# Tuning an antibody Fv against a polyhydroxyalkanoic acid system protein

The target is a polyhydroxyalkanoic acid system family protein from Candidatus Accumulibacter, possibly a single domain of it.

Target sequence: MSEIIIRRRHDKSLAEARTAAEHMAGELQEEFGLDYAWDGNRMRFKRPGVTGELTLDEKEVSLSIRLGLLLFAVKPAIERAAHRYFDENFPV

Starting Fv: VH: QVQLVQSGAEVKKPGSSVKVSCKASGGHSSLYIDSWVRQAPGQGLEWMGGILRKYQITNYAQKFQGRVTITADESTSTAYMELSSLRSEDTAVYYCARDLLYGFLGPGEDDDIEQIWGQGTTVTVSS VL: QSALTQPASVSASPGQSITISCTGTSSDDDISDDVSWYQQHPGKAPKLLIFDDDYRSSGVSHRFSGSKSGNTASLTISGLQAEDEADYYCASGSDDRPKVFGTGTKVTVL

Folding the sequences together gives this model.
Amino acid sequence: MSEIIIRRRHDKSLAEARTAAEHMAGELQEEFGLDYAWDGNRMRFKRPGVTGELTLDEKEVSLSIRLGLLLFAVKPAIERAAHRYFDENFPV
Amino acid sequence: QVQLVQSGAEVKKPGSSVKVSCKASGGHSSLYIDSWVRQAPGQGLEWMGGILRKYQITNYAQKFQGRVTITADESTSTAYMELSSLRSEDTAVYYCARDLLYGFLGPGEDDDIEQIWGQGTTVTVSS
Amino acid sequence: QSALTQPASVSASPGQSITISCTGTSSDDDISDDVSWYQQHPGKAPKLLIFDDDYRSSGVSHRFSGSKSGNTASLTISGLQAEDEADYYCASGSDDRPKVFGTGTKVTVL
């Protein structure tokens, strides 16, 4: 199973980080159809062939995306987009 | 209703090359991946490689690395698989398949994955 | 390189259930967490039945179900019908082995 993991430190308050995460999730939803739902301090994504989780705490944001066999070729595209969305929403 | 129609059967000599086409008919705007699978007479399925045309990503099975080239022409909705340095053991039916990735790159589609197959192209390699 | 191991054949009478196993075969082979299953009638292209271990492809009968436990994946066909007589293949893969098909199982309906 192919997996994409991105971790970034952030200097936002937890509330601000949550807002940035929701904006990033909206971009993922629009481009890749990844609907999300909050489960506490975690955001979960699911669609046929893709599952994922975004975790927030006061210092770090973490995104994990798992791709099924049919989607292995899409991995580089999702990974590039995810890094771009991180740079936009959680700049260093 | 996307359909894949492949080019006709071919008879080839050892050492030559074959290029099989796979044309999609029926409109769709979904992201898709085209794959090539072959099946020798009386044998199982063997994955050869695939292409995600939108991002120009290709992958090849290690066995065929260096002999197979998979390309696509978006303007004609046609994918191609070319296999070079043919041997008798390359005699097989060659299939194209398309994974339609609904919900990618477009609002208003339900998320789903649909897979469709071409009818197969028989390639016979004989002296 | 190595194919995933399946039984060569399975047979049963109409109305019965069968299970086809799919297992990794070498120290470098394990079933990934993602297995798909294909049906192929003679002279026809394969058809995807199941992907993501247990997710039924659109339009596939609920008589087909997939499962995975440890290094073995299983396809179950319940309520066996004459039209289920076909060859069945599992497939799995990873980033460095994008797709490997199993050895295939011929299902005969008695």

The site consists mostly of loops, taking in Glu30–Gly33, Arg47–Gly49, the N-terminus and the largely nonpolar stretch from Leu67 to Ala77. Target residues have no prefix, while H: and L: mark the antibody's heavy and light chains, each numbered sequentially.

All structures and binding changes here are predictions, not measurements. Each trial modifies the best design so far, called the reference.

## 1. H:Tyr102→Glu + H:Gly103→Phe + H:Phe104→Trp

This variant is expected to be a much weaker binder than the starting Fv. Originally, H:Tyr102 makes a backbone hydrogen bond to Arg47, and H:Phe104 rests against Phe32 and Arg47, with H:Gly103 close by. The mutant cannot be placed reliably. Two larger side chains may crowd this part of CDR-H3, but no single mutation can be blamed.

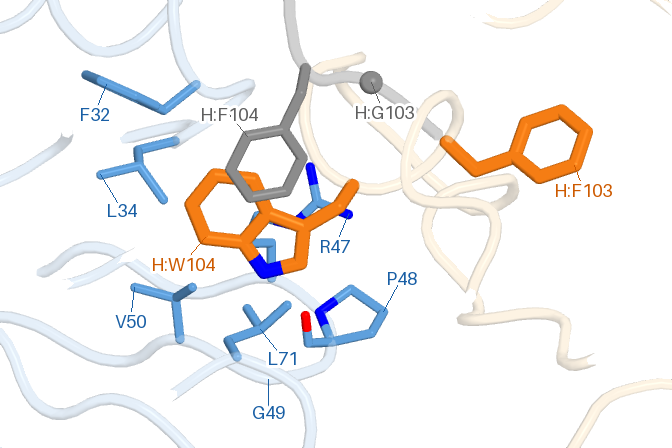
H:Gly103→Phe and H:Phe104→Trp overlaid on the reference pose near Phe32 and Arg47, with old side chains gray, new ones orange and target residues blue. Throughout, dashed lines are the polar contacts of just the one model drawn; a bond that most other predictions lack is treated as absent in the text.

## 2. L:Asp34→Tyr + L:Ser92→Val

Here too, a much weaker binder is expected. L:Asp34 lies against Gly68 and Leu69 and hydrogen-bonds to the Leu69 backbone, while L:Ser92 only grazes Leu69. No dependable pose emerges, though a tyrosine ring would plausibly struggle to reproduce the short aspartate's bonding geometry.

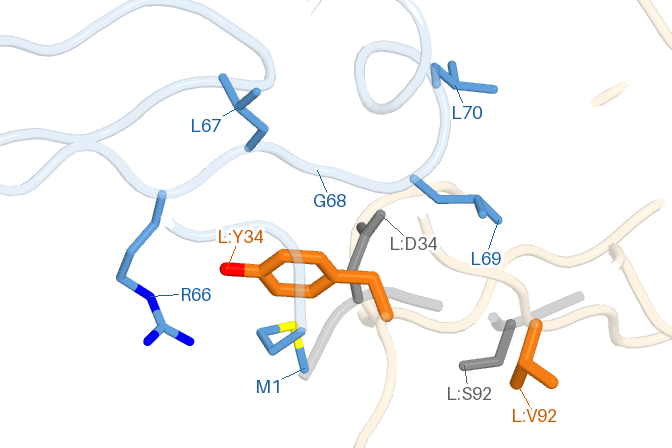
L:Asp34→Tyr and L:Ser92→Val beside Gly68, Leu69 and Leu70.

## 3. H:Asp111→Thr + L:Asp52→Met + L:Tyr55→Trp

Together these are expected to give a far weaker binder. In the reference, H:Asp111 forms a salt bridge with Arg47, L:Asp52 hydrogen-bonds to the Gly49 backbone, and L:Tyr55 leans on Pro48. The variant's pose is uncertain. Removing two carboxylates and enlarging a ring may be more than this short target segment tolerates.

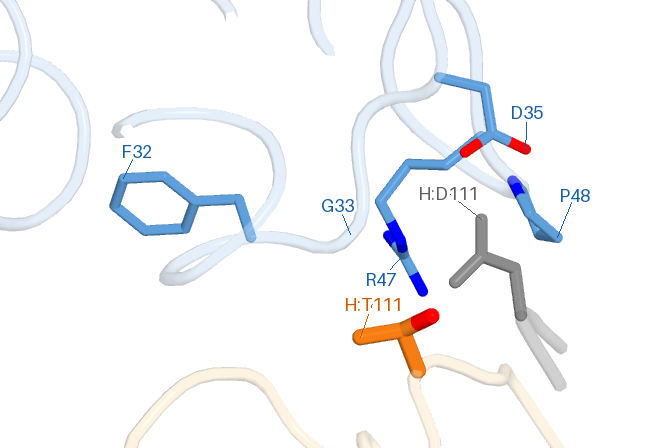
H:Asp111→Thr with Asp35, Arg47 and Pro48.

## 4. L:Gly93→Asp

This mutation alone is expected to make a much weaker binder. The CDR-L3 glycine sits just within reach of Met1 and Leu69, and the aspartate variant has no convincing pose. A likely cost is burying a charge beside the leucine.

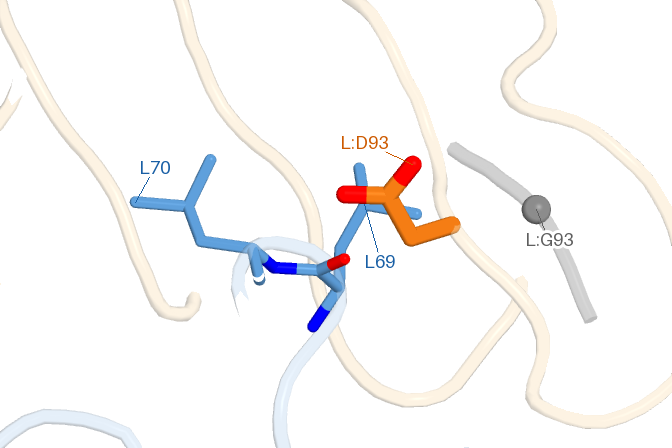
L:Gly93→Asp superimposed on the reference pose, near Leu69 and Leu70.

## 5. H:Asp99→Thr + H:Asp111→Pro

The double mutant is expected to be a stronger binder and becomes the reference. H:Asp111 pairs with Arg47 but also sits near the negative Asp35. Proline gives up both charge interactions and fits against Gly33 and Arg47. H:Thr99, like the aspartate, only brushes Leu70. Elsewhere, H:Phe104 gains contact with Val74 and H:Ile113 loses Leu70.

Relief of repulsion may outweigh the lost salt bridge, although the two mutations' contributions are not separated.

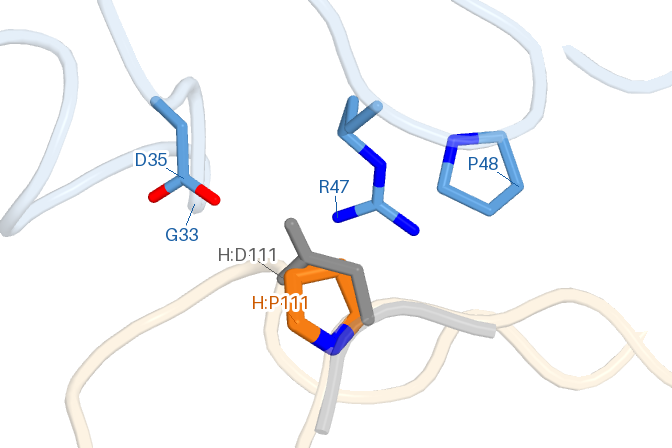
H:Asp111→Pro among Gly33, Asp35 and Arg47.

## 6. L:Asp34→Asn + L:Phe51→Ala + L:Asp95→Glu

The expectation is a weaker binder than the new reference. L:Asn34 loses the hydrogen bond to Leu69, L:Ala51 cannot cover Pro48 and Leu70 as the phenylalanine does, and L:Glu95 exchanges a salt bridge with Lys75 for glancing contact with Met1 and Glu3. H:Ile57 also loses Ala73. Any of these losses could matter, and even the conservative swaps fail to preserve their contacts.

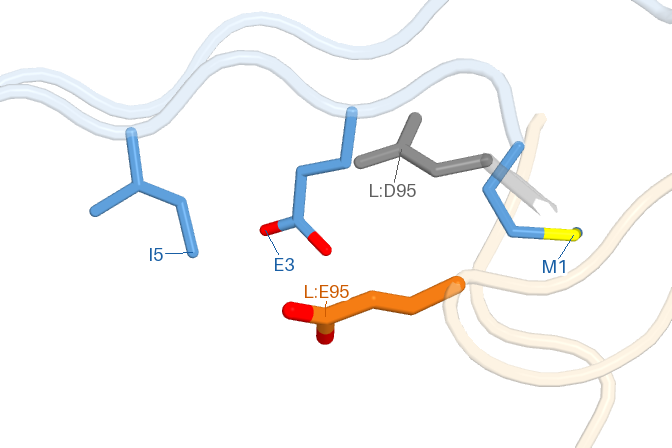
L:Asp95→Glu near Met1 and Glu3, with the reference overlaid on the variant's pose.

## 7. H:Asn59→Ile + H:Thr99→Met + H:Ile113→Trp

This combination is expected to be a much weaker binder. Locally little looks amiss: H:Ile59 keeps Phe72, H:Trp113 keeps Pro48 and Leu71, and H:Met99 now reaches Leu70 properly. However, the H:Tyr102 bond to Arg47 disappears, as do the contacts of H:Pro111 with Gly33 and H:Ile57 with Ala73. The extra bulk may push neighboring residues out of position.

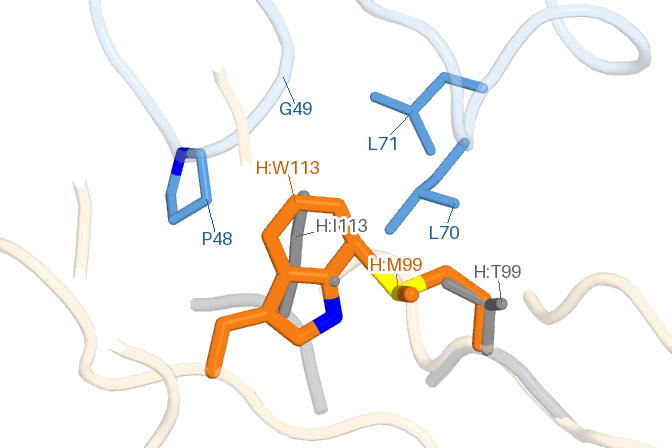
H:Thr99→Met and H:Ile113→Trp near Pro48, Leu70 and Leu71, with the reference fitted onto the new pose.

## 8. H:Thr99→Asp + L:Asp34→Met + L:Asp95→Glu

A weaker binder is expected from these three. The restored H:Asp99 remains marginal to Leu70. L:Met34 keeps Gly68 but loses both packing and hydrogen bonding with Leu69, while L:Glu95 again gives up Lys75 and H:Ile57 loses Ala73. The overlap with trial 6 suggests that at least one of these light-chain aspartates is useful.

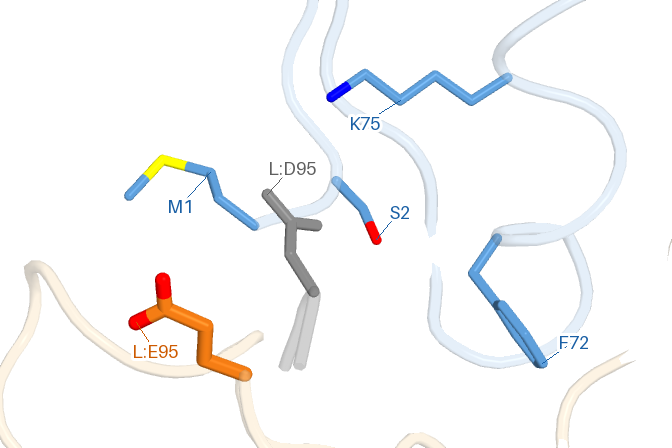
L:Asp95→Glu with Met1, Ser2 and Lys75.

## 9. L:Ser92→Asp

With this mutation, the Fv is expected to be a far weaker binder. The serine lightly touches Leu69, and the mutant yields no trustworthy pose. As in trial 4, a new carboxylate in CDR-L3 probably suits the leucine's surroundings poorly.

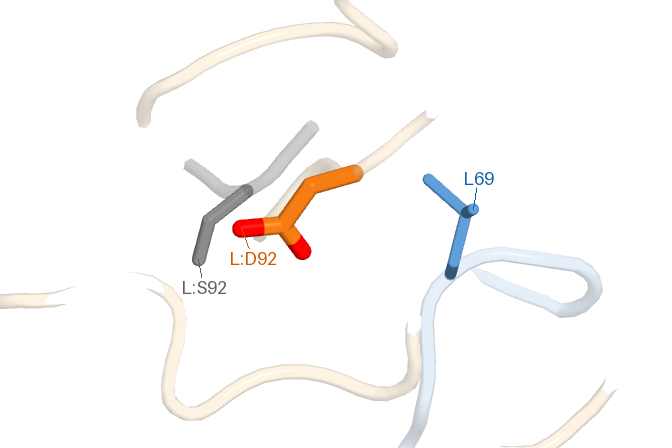
L:Ser92→Asp next to Leu69.

## 10. H:Leu52→Val

The valine variant is expected to be a much stronger binder and is carried forward. Both side chains contact Ala73 and Val74, so the differences lie elsewhere. H:Ile33 and H:Leu101 gain Val74, L:Asp33 hydrogen-bonds to the Met1 backbone, and H:Ile57 loses Ala73. A shorter, β-branched residue in CDR-H2 may let its neighbors settle closer around Val74.

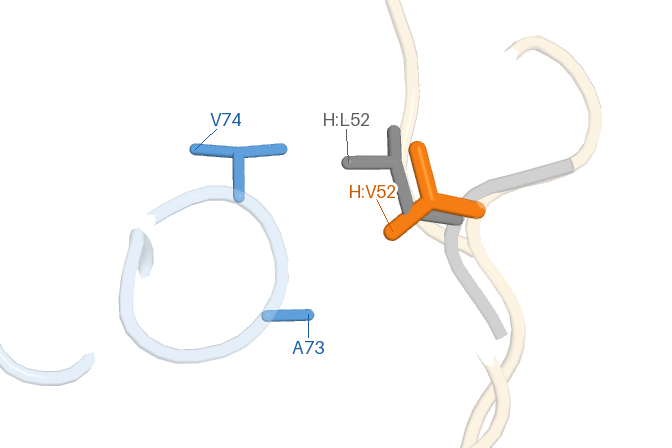
H:Leu52→Val facing Ala73 and Val74.

## 11. L:Val35→Ala + L:Gly93→Leu + L:Lys99→Val

These mutations are expected to produce a stronger binder, and all three join the reference. L:Leu93 packs against Leu69 and Phe72, where glycine scarcely reached Leu69. L:Val99 keeps the lysine's Leu69 contact and adds Phe72. Neither residue at L:35 engages the target steadily.

Better nonpolar coverage plausibly outweighs losing the H:Leu101 contact with Val74 and the L:Asp33 bond to Met1. Since leucine fits here, trial 4's problem was probably charge rather than size.

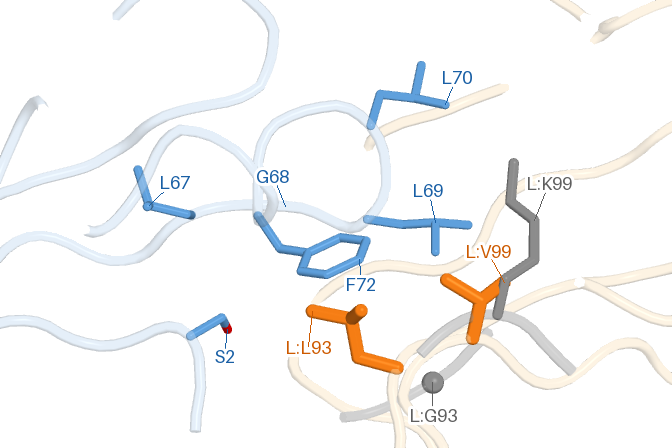
L:Gly93→Leu and L:Lys99→Val around Leu69 and Phe72.

## 12. H:Leu101→Pro

Predicted binding is essentially unchanged, so the reference stays. Proline meets Leu71 as leucine does. H:Ile33 trades Ala73 for Leu71, and L:Asp95 gains a hydrogen bond to the Met1 backbone. Either nonpolar side chain seems adequate here.

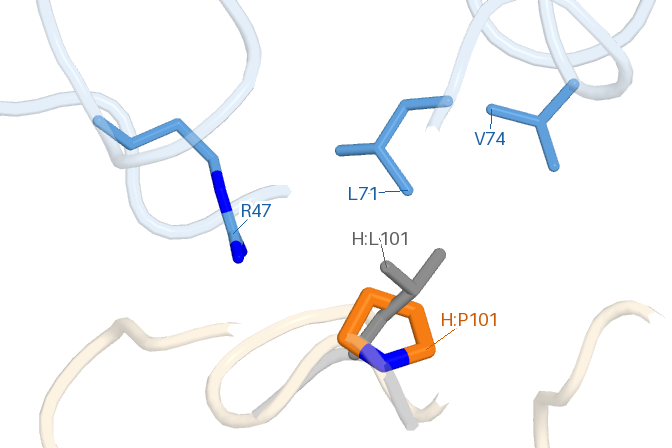
H:Leu101→Pro beside Leu71 and Val74.

## 13. H:Gly103→Arg + H:Ile113→Leu

This pair is expected to make a weaker binder. H:Leu113 preserves the contacts with Pro48, Leu70 and Leu71, whereas H:Arg103 replaces glycine's backbone bond to Gly33 with a bond to the Glu30 backbone. H:Phe104 loses Phe32, H:Leu105 loses its backbone bond to Glu31, and H:Asn59 loses Phe72.

New contacts from H:Ile33 and H:Tyr55 apparently do not compensate. The loop may need glycine's flexibility, though the arginine is not tested alone.

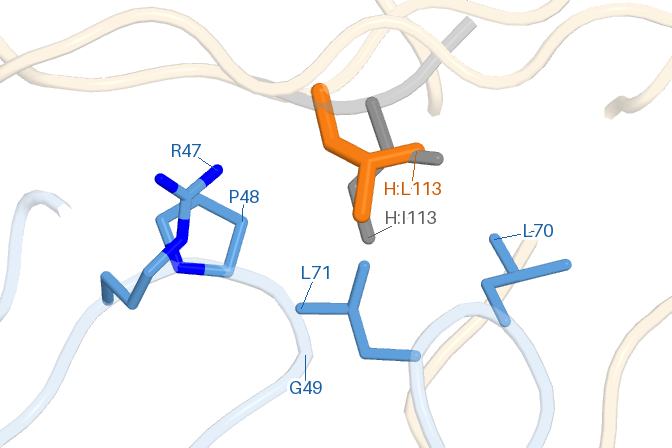
H:Ile113→Leu among Pro48, Leu70 and Leu71.

## 14. H:Ser30→Ile + H:Leu101→Pro

An about equally strong binder is expected, and neither mutation is kept. H:30 has no lasting target contact with either side chain, and proline again holds Leu71. H:Ile33 repeats its shift from Ala73 to Leu71, while L:Asp34 loses its packing against Leu69, with no evident net cost.

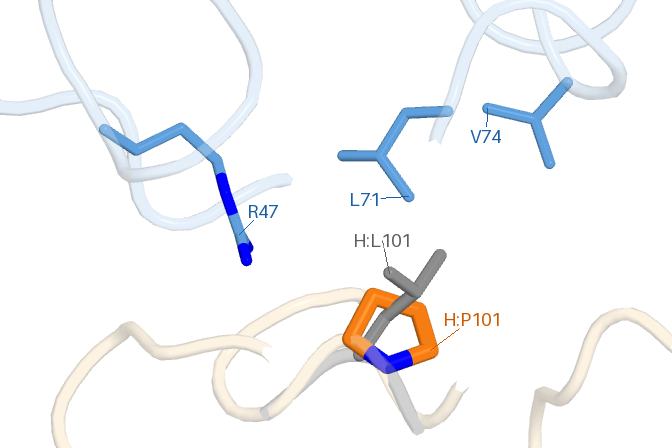
H:Leu101→Pro with Arg47, Leu71 and Val74.

## 15. H:Phe104→Glu + L:Ala91→Met

The result is expected to be a weaker binder. H:Glu104 gives up aromatic packing against Phe32 and brings negative charge near Asp35. The flanking backbone bonds to Gly33 and Glu31 vanish, and H:Val52 loses Val74. L:Met91 engages Leu69 more fully than alanine does, leaving the glutamate as the likelier culprit.

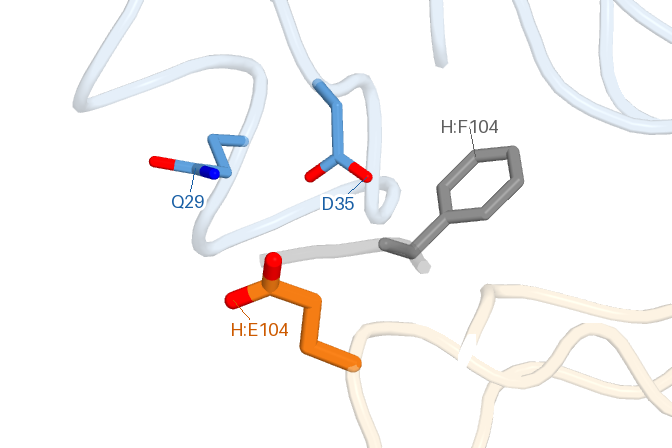
H:Phe104→Glu near Gln29 and Asp35, with the reference superimposed on the variant's pose.

## 16. L:Arg97→Ser

This variant is expected to be a comparable binder, and the reference is retained. Neither arginine nor serine makes sustained contact with the target, which fits the neutral outcome.

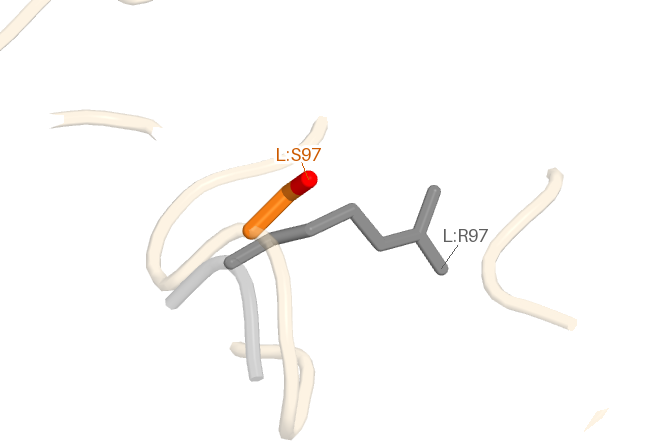
L:Arg97→Ser, with no target residue near enough to show.

## The resulting design and what the target wants

The best design comes from trial 11 and is expected to be a much stronger binder than the start. It carries H:Leu52→Val + H:Asp99→Thr + H:Asp111→Pro + L:Val35→Ala + L:Gly93→Leu + L:Lys99→Val.

Final Fv: VH: QVQLVQSGAEVKKPGSSVKVSCKASGGHSSLYIDSWVRQAPGQGLEWMGGIVRKYQITNYAQKFQGRVTITADESTSTAYMELSSLRSEDTAVYYCARTLLYGFLGPGEDPDIEQIWGQGTTVTVSS VL: QSALTQPASVSASPGQSITISCTGTSSDDDISDDASWYQQHPGKAPKLLIFDDDYRSSGVSHRFSGSKSGNTASLTISGLQAEDEADYYCASLSDDRPVVFGTGTKVTVL

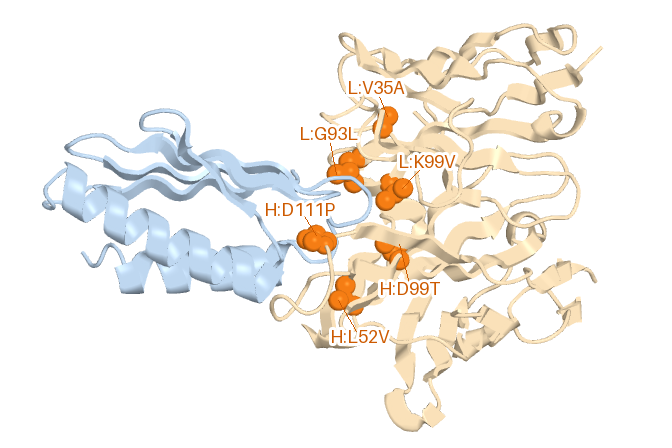
The final complex, with the target pale blue, the Fv pale orange and mutated side chains as orange spheres.

The predictions favor moderately sized nonpolar residues along the target's hydrophobic loop: L:Leu93 and L:Val99 at Leu69 and Phe72, H:Ile113 at Leu70 and Leu71, and H:Val52 at Ala73 and Val74. Only the gain from H:Val52 is demonstrated by a single mutation.

They also favor preserving hydrogen bonds to the target backbone, from H:Gly103 and H:Leu105 on either side of the aromatic H:Phe104, and from the short carboxylates of L:Asp34 and L:Asp52. Near Asp35, an uncharged residue such as H:Pro111 appears preferable. They argue against acids at L:92, L:93 or H:104, and against loading CDR-H3 with larger side chains.